Reshaping a nanobody against Campylobacter gp16

The target is the Mu-like prophage protein gp16 from Campylobacter: MTKTDIEALKKDYIKLIQTLKTSKFPDDDSRYMYMQANFGKTSLKDMNIDELRTMLDFLGGRLWHRKKKNPNEKATKKQIIMMGEIWKEVARNKTGLALRNFVARVCKRSAPLHLEYLNKEEASTVIIALRRWKNAEQQRDI

The starting binder is a 114-residue nanobody: QVQLQESGGGLVQAGGSLRLSCAASGSESSIDRMGWYRQAPGKQREFVAISLSVITFYAGSVKGRFTISRDNAKNTVYLQMNSLEPEDTAVYYCNVQWDNDRYWGQGTQVTVSA

The two are predicted to dock like this:
């Protein structure tokens, strides 16, 4: 592919992400956290084609030409930190057992003993669920 | 200002085909994105297909059976639906967008009988 073909393709992927983003993200901050945790980036324009395709898989389930990447890729350190930080803000019972029970409900399976054994998609889903909870608590303070 | 005229829905037996059309009028600007969504009874509206400048993108459930195309001179988008299944029964909505403005059609019913 030429440079011009790649730039046109990236433009279309970015437009598609903008079109589909509300399917998974309750707000822009949740999208920025996802991008930062998974790719180390906060702008779609800085993402490469493989990163954009990975984000589209998350938003739309599956791209036409792709199998899912390694579904066992482990959660990043950033994702683990983000889970802990939001948990402290929203949870009344801050015990590790309570967090694991929350994770088990969100992921619909037994939570691993250590949260770094979650895969990247599971960790992203948990972070988004915690953001939804935080947003609901902030609406009550009004 | 922009108006969307959808057509081509109807009743068809499983395995059959339908072709939906959506013509946009009321603006002379080029349309940036054109696509199709559908909503089955009791379900949320879901993405079906979208045409962008370089790519077309399909929901996994319709891949290989549905084809989106567009005629930019007529500001018209089409959805060719082949090998229809009862699960494709829904109201199909045309969606067009340029800049930050989104426009929806009124919907056209597609019913696929067993």
């Amino acid at each position: 592919m030429t440079k011009t073909d790649i730039e046109a393709l990236k433009k279309d992927y970015i437009k598609l992400i903008q079109t589909l983003k509300t399917s998974k993200f309750p707000d822009d901050d949740s999208r920025y956290m996802y991008m930062q945790a998974n790719f180390g980036k906060t702008s779609l324009k800085d993402m490469n084609i493989d990163e954009l395709r990975t984000m589209l898989d998350f938003l739309g389930g599956r791209l036409w030409h792709r199998k899912k990447k390694n579904p066992n890729e482990k959660a990043t350190k950033k994702q683990i930190i983000m889970m802990g930080e939001i948990w402290k803000e929203v949870a009344r019972n801050k015990t590790g057992l309570a967090l694991r029970n929350f994770v088990a409900r969100v992921c619909k399976r037994s939570a691993p003993l250590h949260l770094e054994y979650l895969n990247k998609e599971e960790a992203s889903t948990v972070i988004i669920a915690l953001r939804r909870w935080k947003n609901a608590e902030q609406q009550r303070d009004i | 200002q922009v108006q969307l005229q959808e057509s081509g829905g109807g009743l068809v037996q499983a395995g059959g085909s339908l072709r939906l059309s959506c013509a946009a009028s009321g603006s002379e600007s080029s349309i940036d994105r054109m696509g199709w969504y559908r909503q089955a009874p009791g379900k949320q509206r879901e993405f079906v297909a979208i045409s962008l400048s370089v790519i077309t993108f399909y929901a996994g459930s319709v891949k290989g059976r549905f084809t989106i195309s567009r005629d930019n001179a007529k500001n018209t988008v089409y959805l060719q639906m082949n090998s229809l299944e009862p699960e494709d029964t829904a109201v199909y909505y045309c969606n067009v967008q340029w800049d930050n403005d989104r426009y929806w059609g009124q919907g056209t019913q597609v019913t696929v009988s067993a």

The site is a helical face of the target, where Leu16 and Leu20 form a hydrophobic patch bordered by Asp12, Lys15 and Thr19, next to a strand carrying Leu63 and Trp64. The binder covers it mainly with CDR2, while CDR1 reaches Lys15 and Thr19. Numbering runs sequentially along each chain and follows no antibody scheme. All structures and outcomes here are computed, not measured. Each variant is built on the best design so far, the template, and compared with it.

Changing Asp32 to Trp in CDR1, with Leu52 to Met and Ile55 to Leu in CDR2, is predicted to weaken binding. The template's Asp32 forms a salt bridge with target Lys15, while Leu52 and Ile55 lie against the helix around Asp12. Losing the charge pair may matter, but the variant cannot be placed reliably.

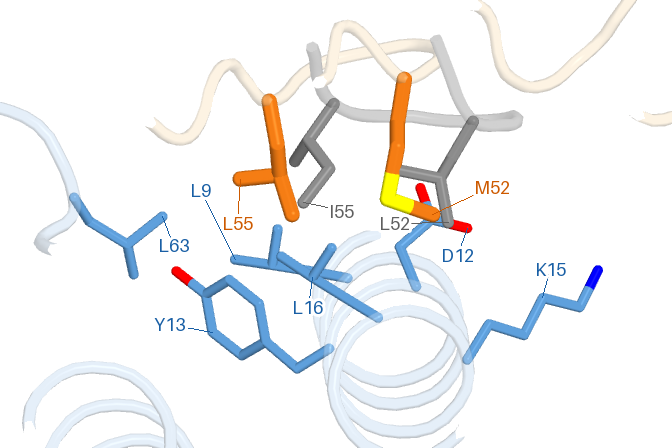
Ile55 to Leu and Leu52 to Met, old side chains gray and new ones orange, with target residues including Asp12, Tyr13 and Leu16 in blue. Each close-up shows one of several predicted models, with close polar atoms joined by dashes; the text counts only contacts that most of the models share.

With Ser53 to Asp, Ile55 to Asp and Tyr58 to Leu in CDR2, predicted binding drops. The backbone at binder positions 53 and 55 normally hydrogen-bonds to target Asp12. The new pose is uncertain, but two added carboxylates would plausibly repel that acid.

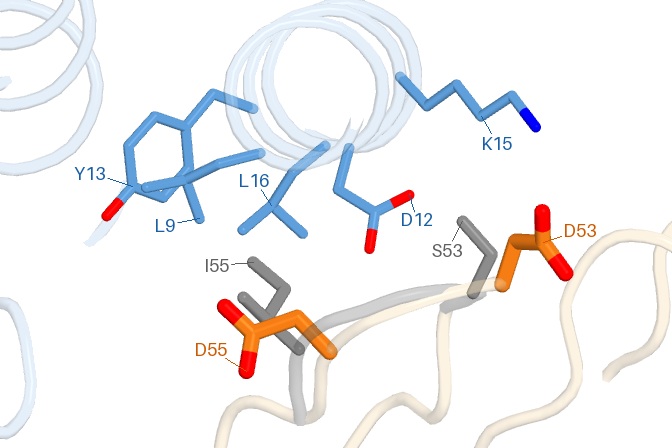
Ile55 to Asp and Ser53 to Asp, laid onto the earlier pose, near target Asp12 and Tyr13.

In the Arg102 to Leu variant, the binder's modelled hold is weaker. This CDR3 arginine only grazes target Thr19 and the variant has no dependable pose, so the contacts leave the loss unexplained.

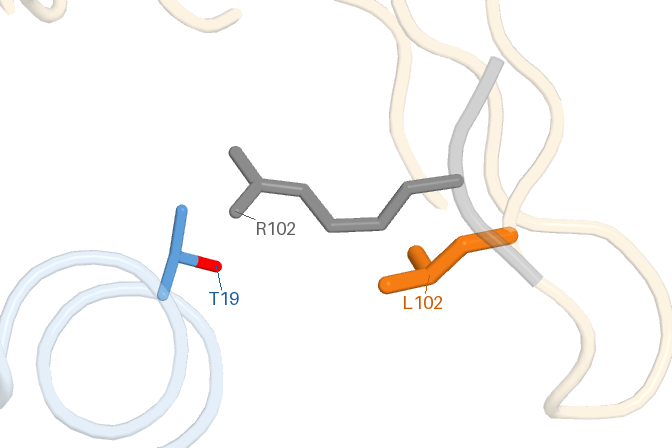
Arg102 to Leu beside target Thr19.

If Arg33 to Glu is introduced into CDR1, binding is expected to improve, and this becomes the template. The arginine lay against target Lys15, hydrogen-bonding to its backbone and to Thr19. Glutamate keeps a bond to Thr19 and packs against it, while binder Arg102 gains its own bond there and Ile50 reaches target Leu20. Removing a positive charge beside Lys15 is a likely benefit.

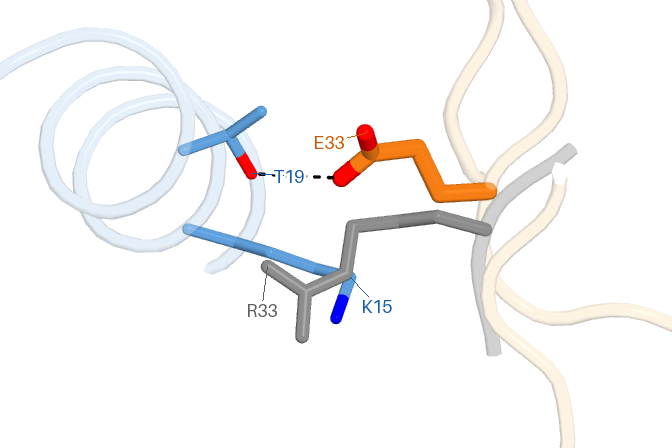
Arg33 to Glu with target Lys15 and Thr19.

Next comes Glu33 to Leu, and the predicted outcome is little change, so glutamate stays. Leucine rests on target Lys15 and Thr19, but the hydrogen bonds from binder positions 33 and 102 disappear. This suggests that shedding arginine mattered more than acquiring an acid.

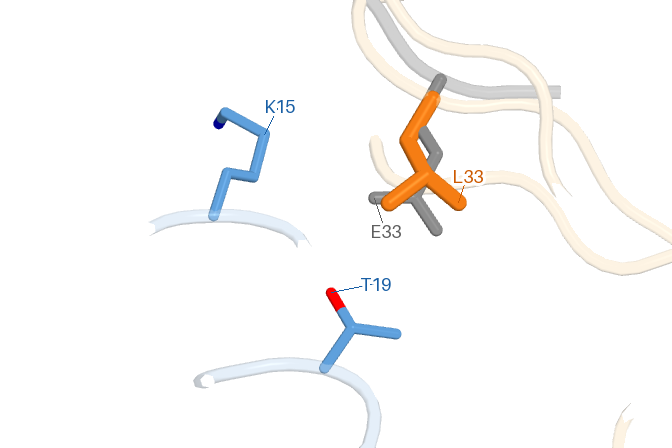
Glu33 to Leu with target Lys15 and Thr19.

Combining Ile55 to Val, Tyr58 to Arg and Arg102 to Leu sinks computed affinity below the template's. Valine preserves the contacts with target Asp12 and Tyr13. However, position 58 loses its backbone bond to target Arg62 and position 102 its bond to Thr19, making those two substitutions the likelier culprits.

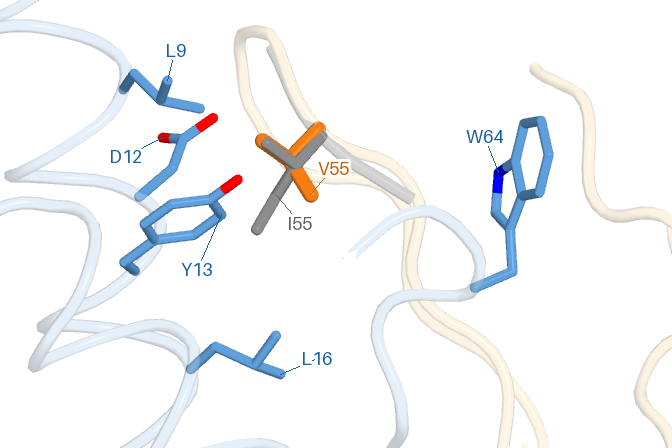
Ile55 to Val among target Asp12, Tyr13 and Trp64.

Together, Ile50 to Leu, Val54 to His and Phe57 to Val are predicted to weaken binding. In the template, Ile50 and Phe57 cover target Leu16 and Leu20, and Val54 meets Ala8, Leu9 and Asp12. Poorer hydrophobic packing is a reasonable guess, though no trustworthy pose emerges.

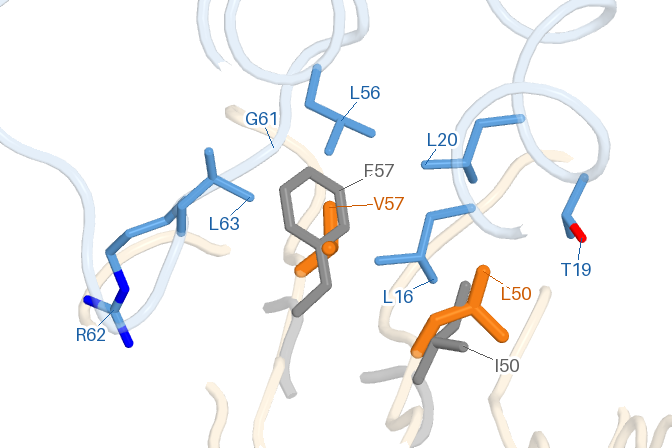
Phe57 to Val and Ile50 to Leu near target Leu16, Leu20 and Leu63.

Given Ile50 to Thr, Leu52 to Ile and Thr56 to Val, modelled binding drops sharply. Binder Thr56 is marginal to the interface, whereas Ile50 and Leu52 both press on target Leu16. A polar group and altered branching could spoil that fit, but the variant's placement is unresolved.

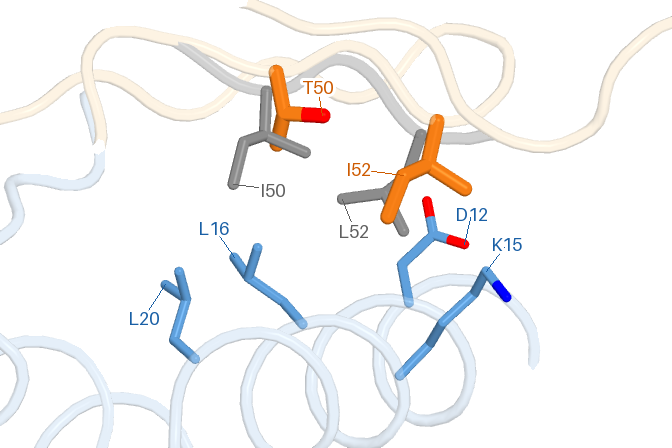
Leu52 to Ile and Ile50 to Thr, laid onto the earlier pose, near target Lys15, Leu16 and Leu20.

In the variant with Leu52 to Asn, Val54 to Leu and Phe57 to Trp, the predicted hold is far weaker. Asparagine removes a hydrophobic partner of target Leu16, and tryptophan may crowd the space between helix and strand. Without a credible pose, neither explanation is secure.

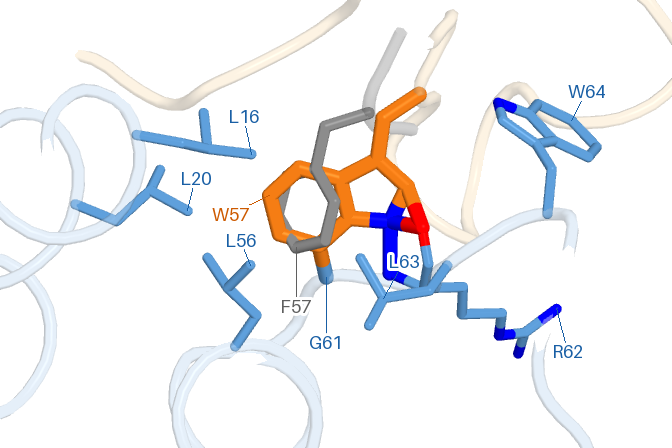
Phe57 to Trp among target Leu16, Leu20, Leu56 and Leu63.

If Ile55 to Val is made alone, binding is expected to improve, and valine joins the template. The backbone bond to target Asp12 and the packing against Asp12 and Tyr13 persist, so the contacts do not explain the gain. The earlier triple containing this valine probably suffered from its other substitutions.

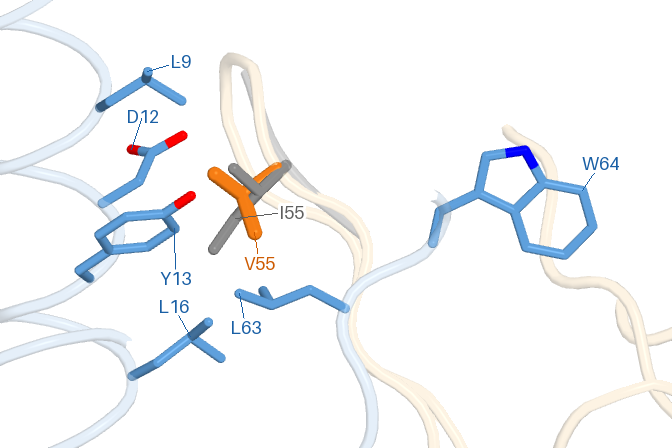
Ile55 to Val near target Asp12, Tyr13 and Leu63.

The binder's Thr56 to Glu brings essentially no predicted change and is not kept. Threonine only brushes target Leu63 and Trp64, and glutamate finds no lasting partner.

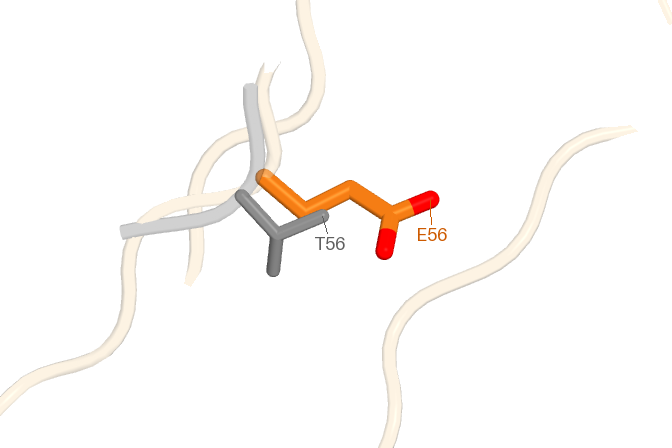
Thr56 to Glu, with no target residue close enough to draw.

With Glu33 to Ser, Leu52 to Phe and Tyr58 to Leu, computed affinity falls far below the template's. The original residues engage target Thr19, the helix around Leu16, and the strand at Arg62 and Trp64, respectively. Three parts of the interface change at once and no pose is convincing, so the blame cannot be divided.

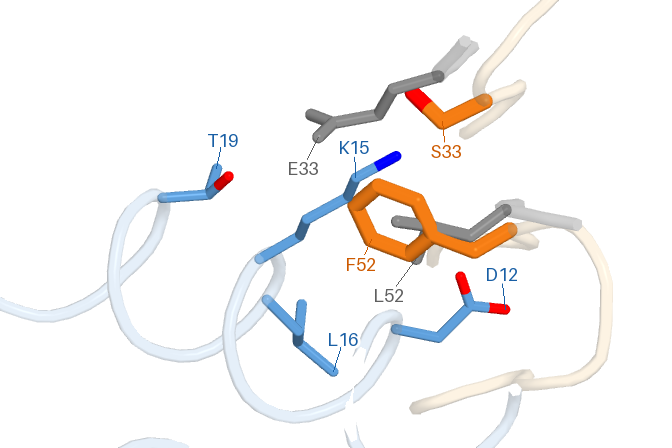
Leu52 to Phe and Glu33 to Ser along target Asp12, Lys15, Leu16 and Thr19.

Phe57 to Leu is predicted to leave binding about the same, and phenylalanine stays. Leucine keeps target Leu16 and Gly61 through Leu63 but no longer reaches Leu20 or Leu56. New packing, of binder Phe47 on Gly61 and binder Val55 on Leu16, may compensate.

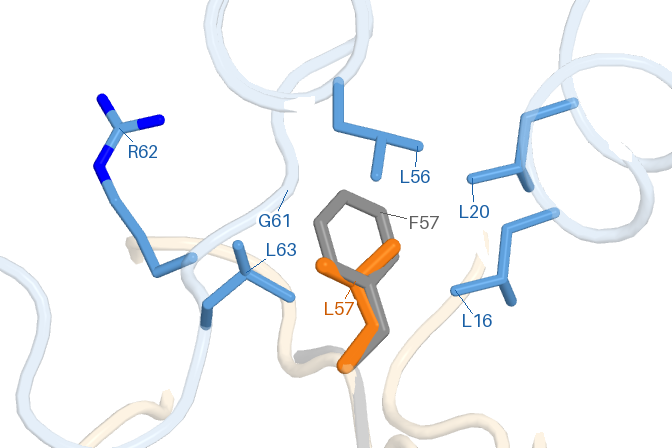
Phe57 to Leu among target Leu16, Leu20, Leu56 and Leu63.

Given Val55 to His, predicted binding drops steeply. Valine sits against target Asp12 and Tyr13, where a larger, more polar ring may not fit, although the variant yields no reliable structure.

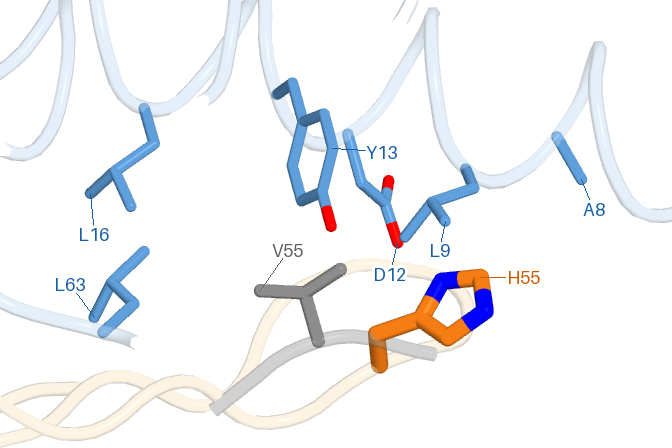
Val55 to His near target Asp12, Tyr13 and Leu16.

In the Ile50 to Tyr variant, the modelled hold is weaker. Tyrosine retains target Leu16 but trades Leu20 for Thr19, and binder Asp32 loses its salt bridge to Lys15. The ring seems too bulky to sit where isoleucine does.

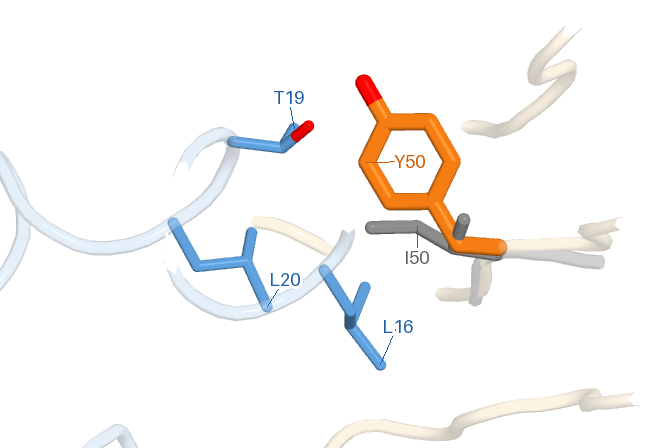
Ile50 to Tyr with target Leu16, Thr19 and Leu20.

If Val54 to Leu, Thr56 to Glu and Phe57 to Tyr are introduced together, binding is expected to improve greatly, and all three enter the template. The pose shifts. Tyr57 keeps the phenylalanine's packing and adds hydrogen bonds to the backbone of target Leu56 and Gly61, as its hydroxyl allows. Binder Glu56 pairs backbone to backbone with target Trp64 and forms a salt bridge with Arg66. That target residue also bonds to binder Ser51 and the backbone of positions 52 to 54, while Leu54 still covers target Ala8 and Leu9. Glu56 alone was neutral, so its contacts apparently depend on the new setting, and no single substitution can take the credit.

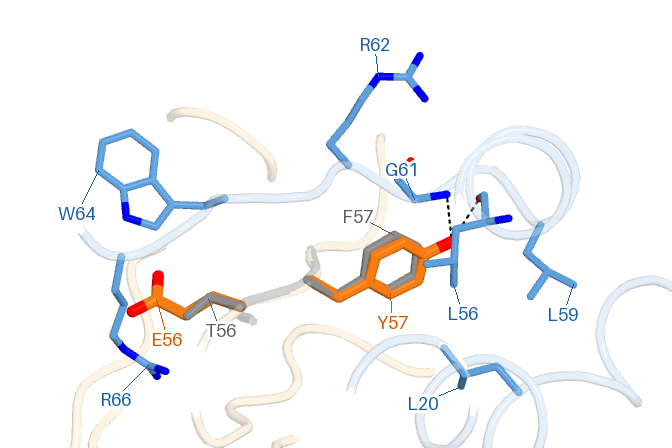
Phe57 to Tyr and Thr56 to Glu, with the old binder laid onto the new pose, near target Leu56, Gly61, Trp64 and Arg66.

For Val55 to Asn, the predicted outcome is a large decline. In the shifted template, valine nestles against target Asp12, Leu63 and His65. The variant's pose is unclear, but burying a polar amide there is probably costly.

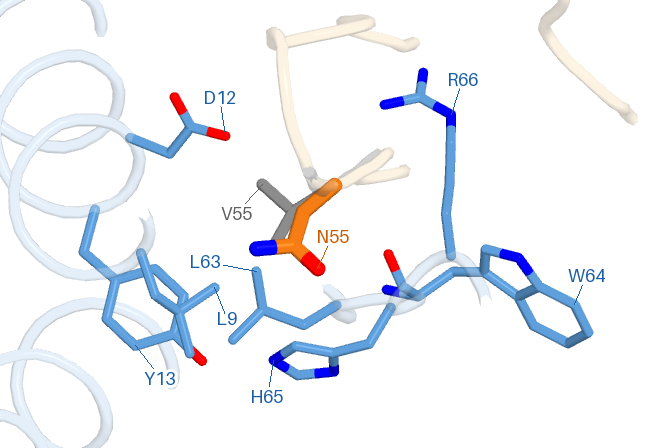
Val55 to Asn, laid onto the earlier pose, near target Asp12, Leu63 and His65.

The Val55 to Asp variant's computed affinity sinks far below the template's. Aspartate hydrogen-bonds to target Tyr13 and still touches Leu63, but the backbone bond to Asp12 goes, and binder Glu33 lets go of Thr19. Repulsion from Asp12 probably compounds the loss of a nonpolar side chain.

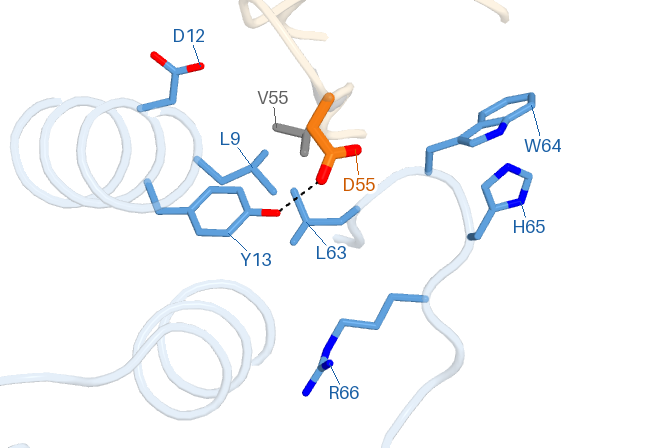
Val55 to Asp near target Asp12, Tyr13 and Leu63.

The best design, predicted to bind far better than the start, carries Arg33 to Glu, Val54 to Leu, Ile55 to Val, Thr56 to Glu and Phe57 to Tyr: QVQLQESGGGLVQAGGSLRLSCAASGSESSIDEMGWYRQAPGKQREFVAISLSLVEYYAGSVKGRFTISRDNAKNTVYLQMNSLEPEDTAVYYCNVQWDNDRYWGQGTQVTVSA

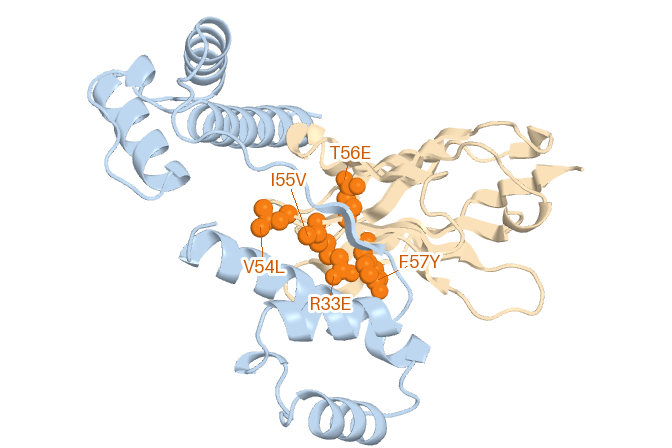
The final complex, target pale blue and binder pale orange, with side chains that differ from the start as orange spheres.

The predictions favor a binder whose CDR2 spans the target's helix and strand. Aliphatic Ile50 and Leu52 cover the patch around target Leu16, the backbone of positions 53 to 55 bonds to target Asp12, and position 55 does best with a small nonpolar valine. Leu54, Glu56 and Tyr57 are favored as a set, supplying helix packing, a charge partner for target Arg66 and a ring that both packs and hydrogen-bonds. At the rim, binder Asp32 pairs with target Lys15 and binder Arg102 with Thr19, while position 33 prefers glutamate or leucine to arginine. The predictions argue against polar or acidic residues at 55, tyrosine at 50 and leucine at 102. Replacing Leu52 or Tyr58 also looks risky, though that evidence comes only from combined substitutions.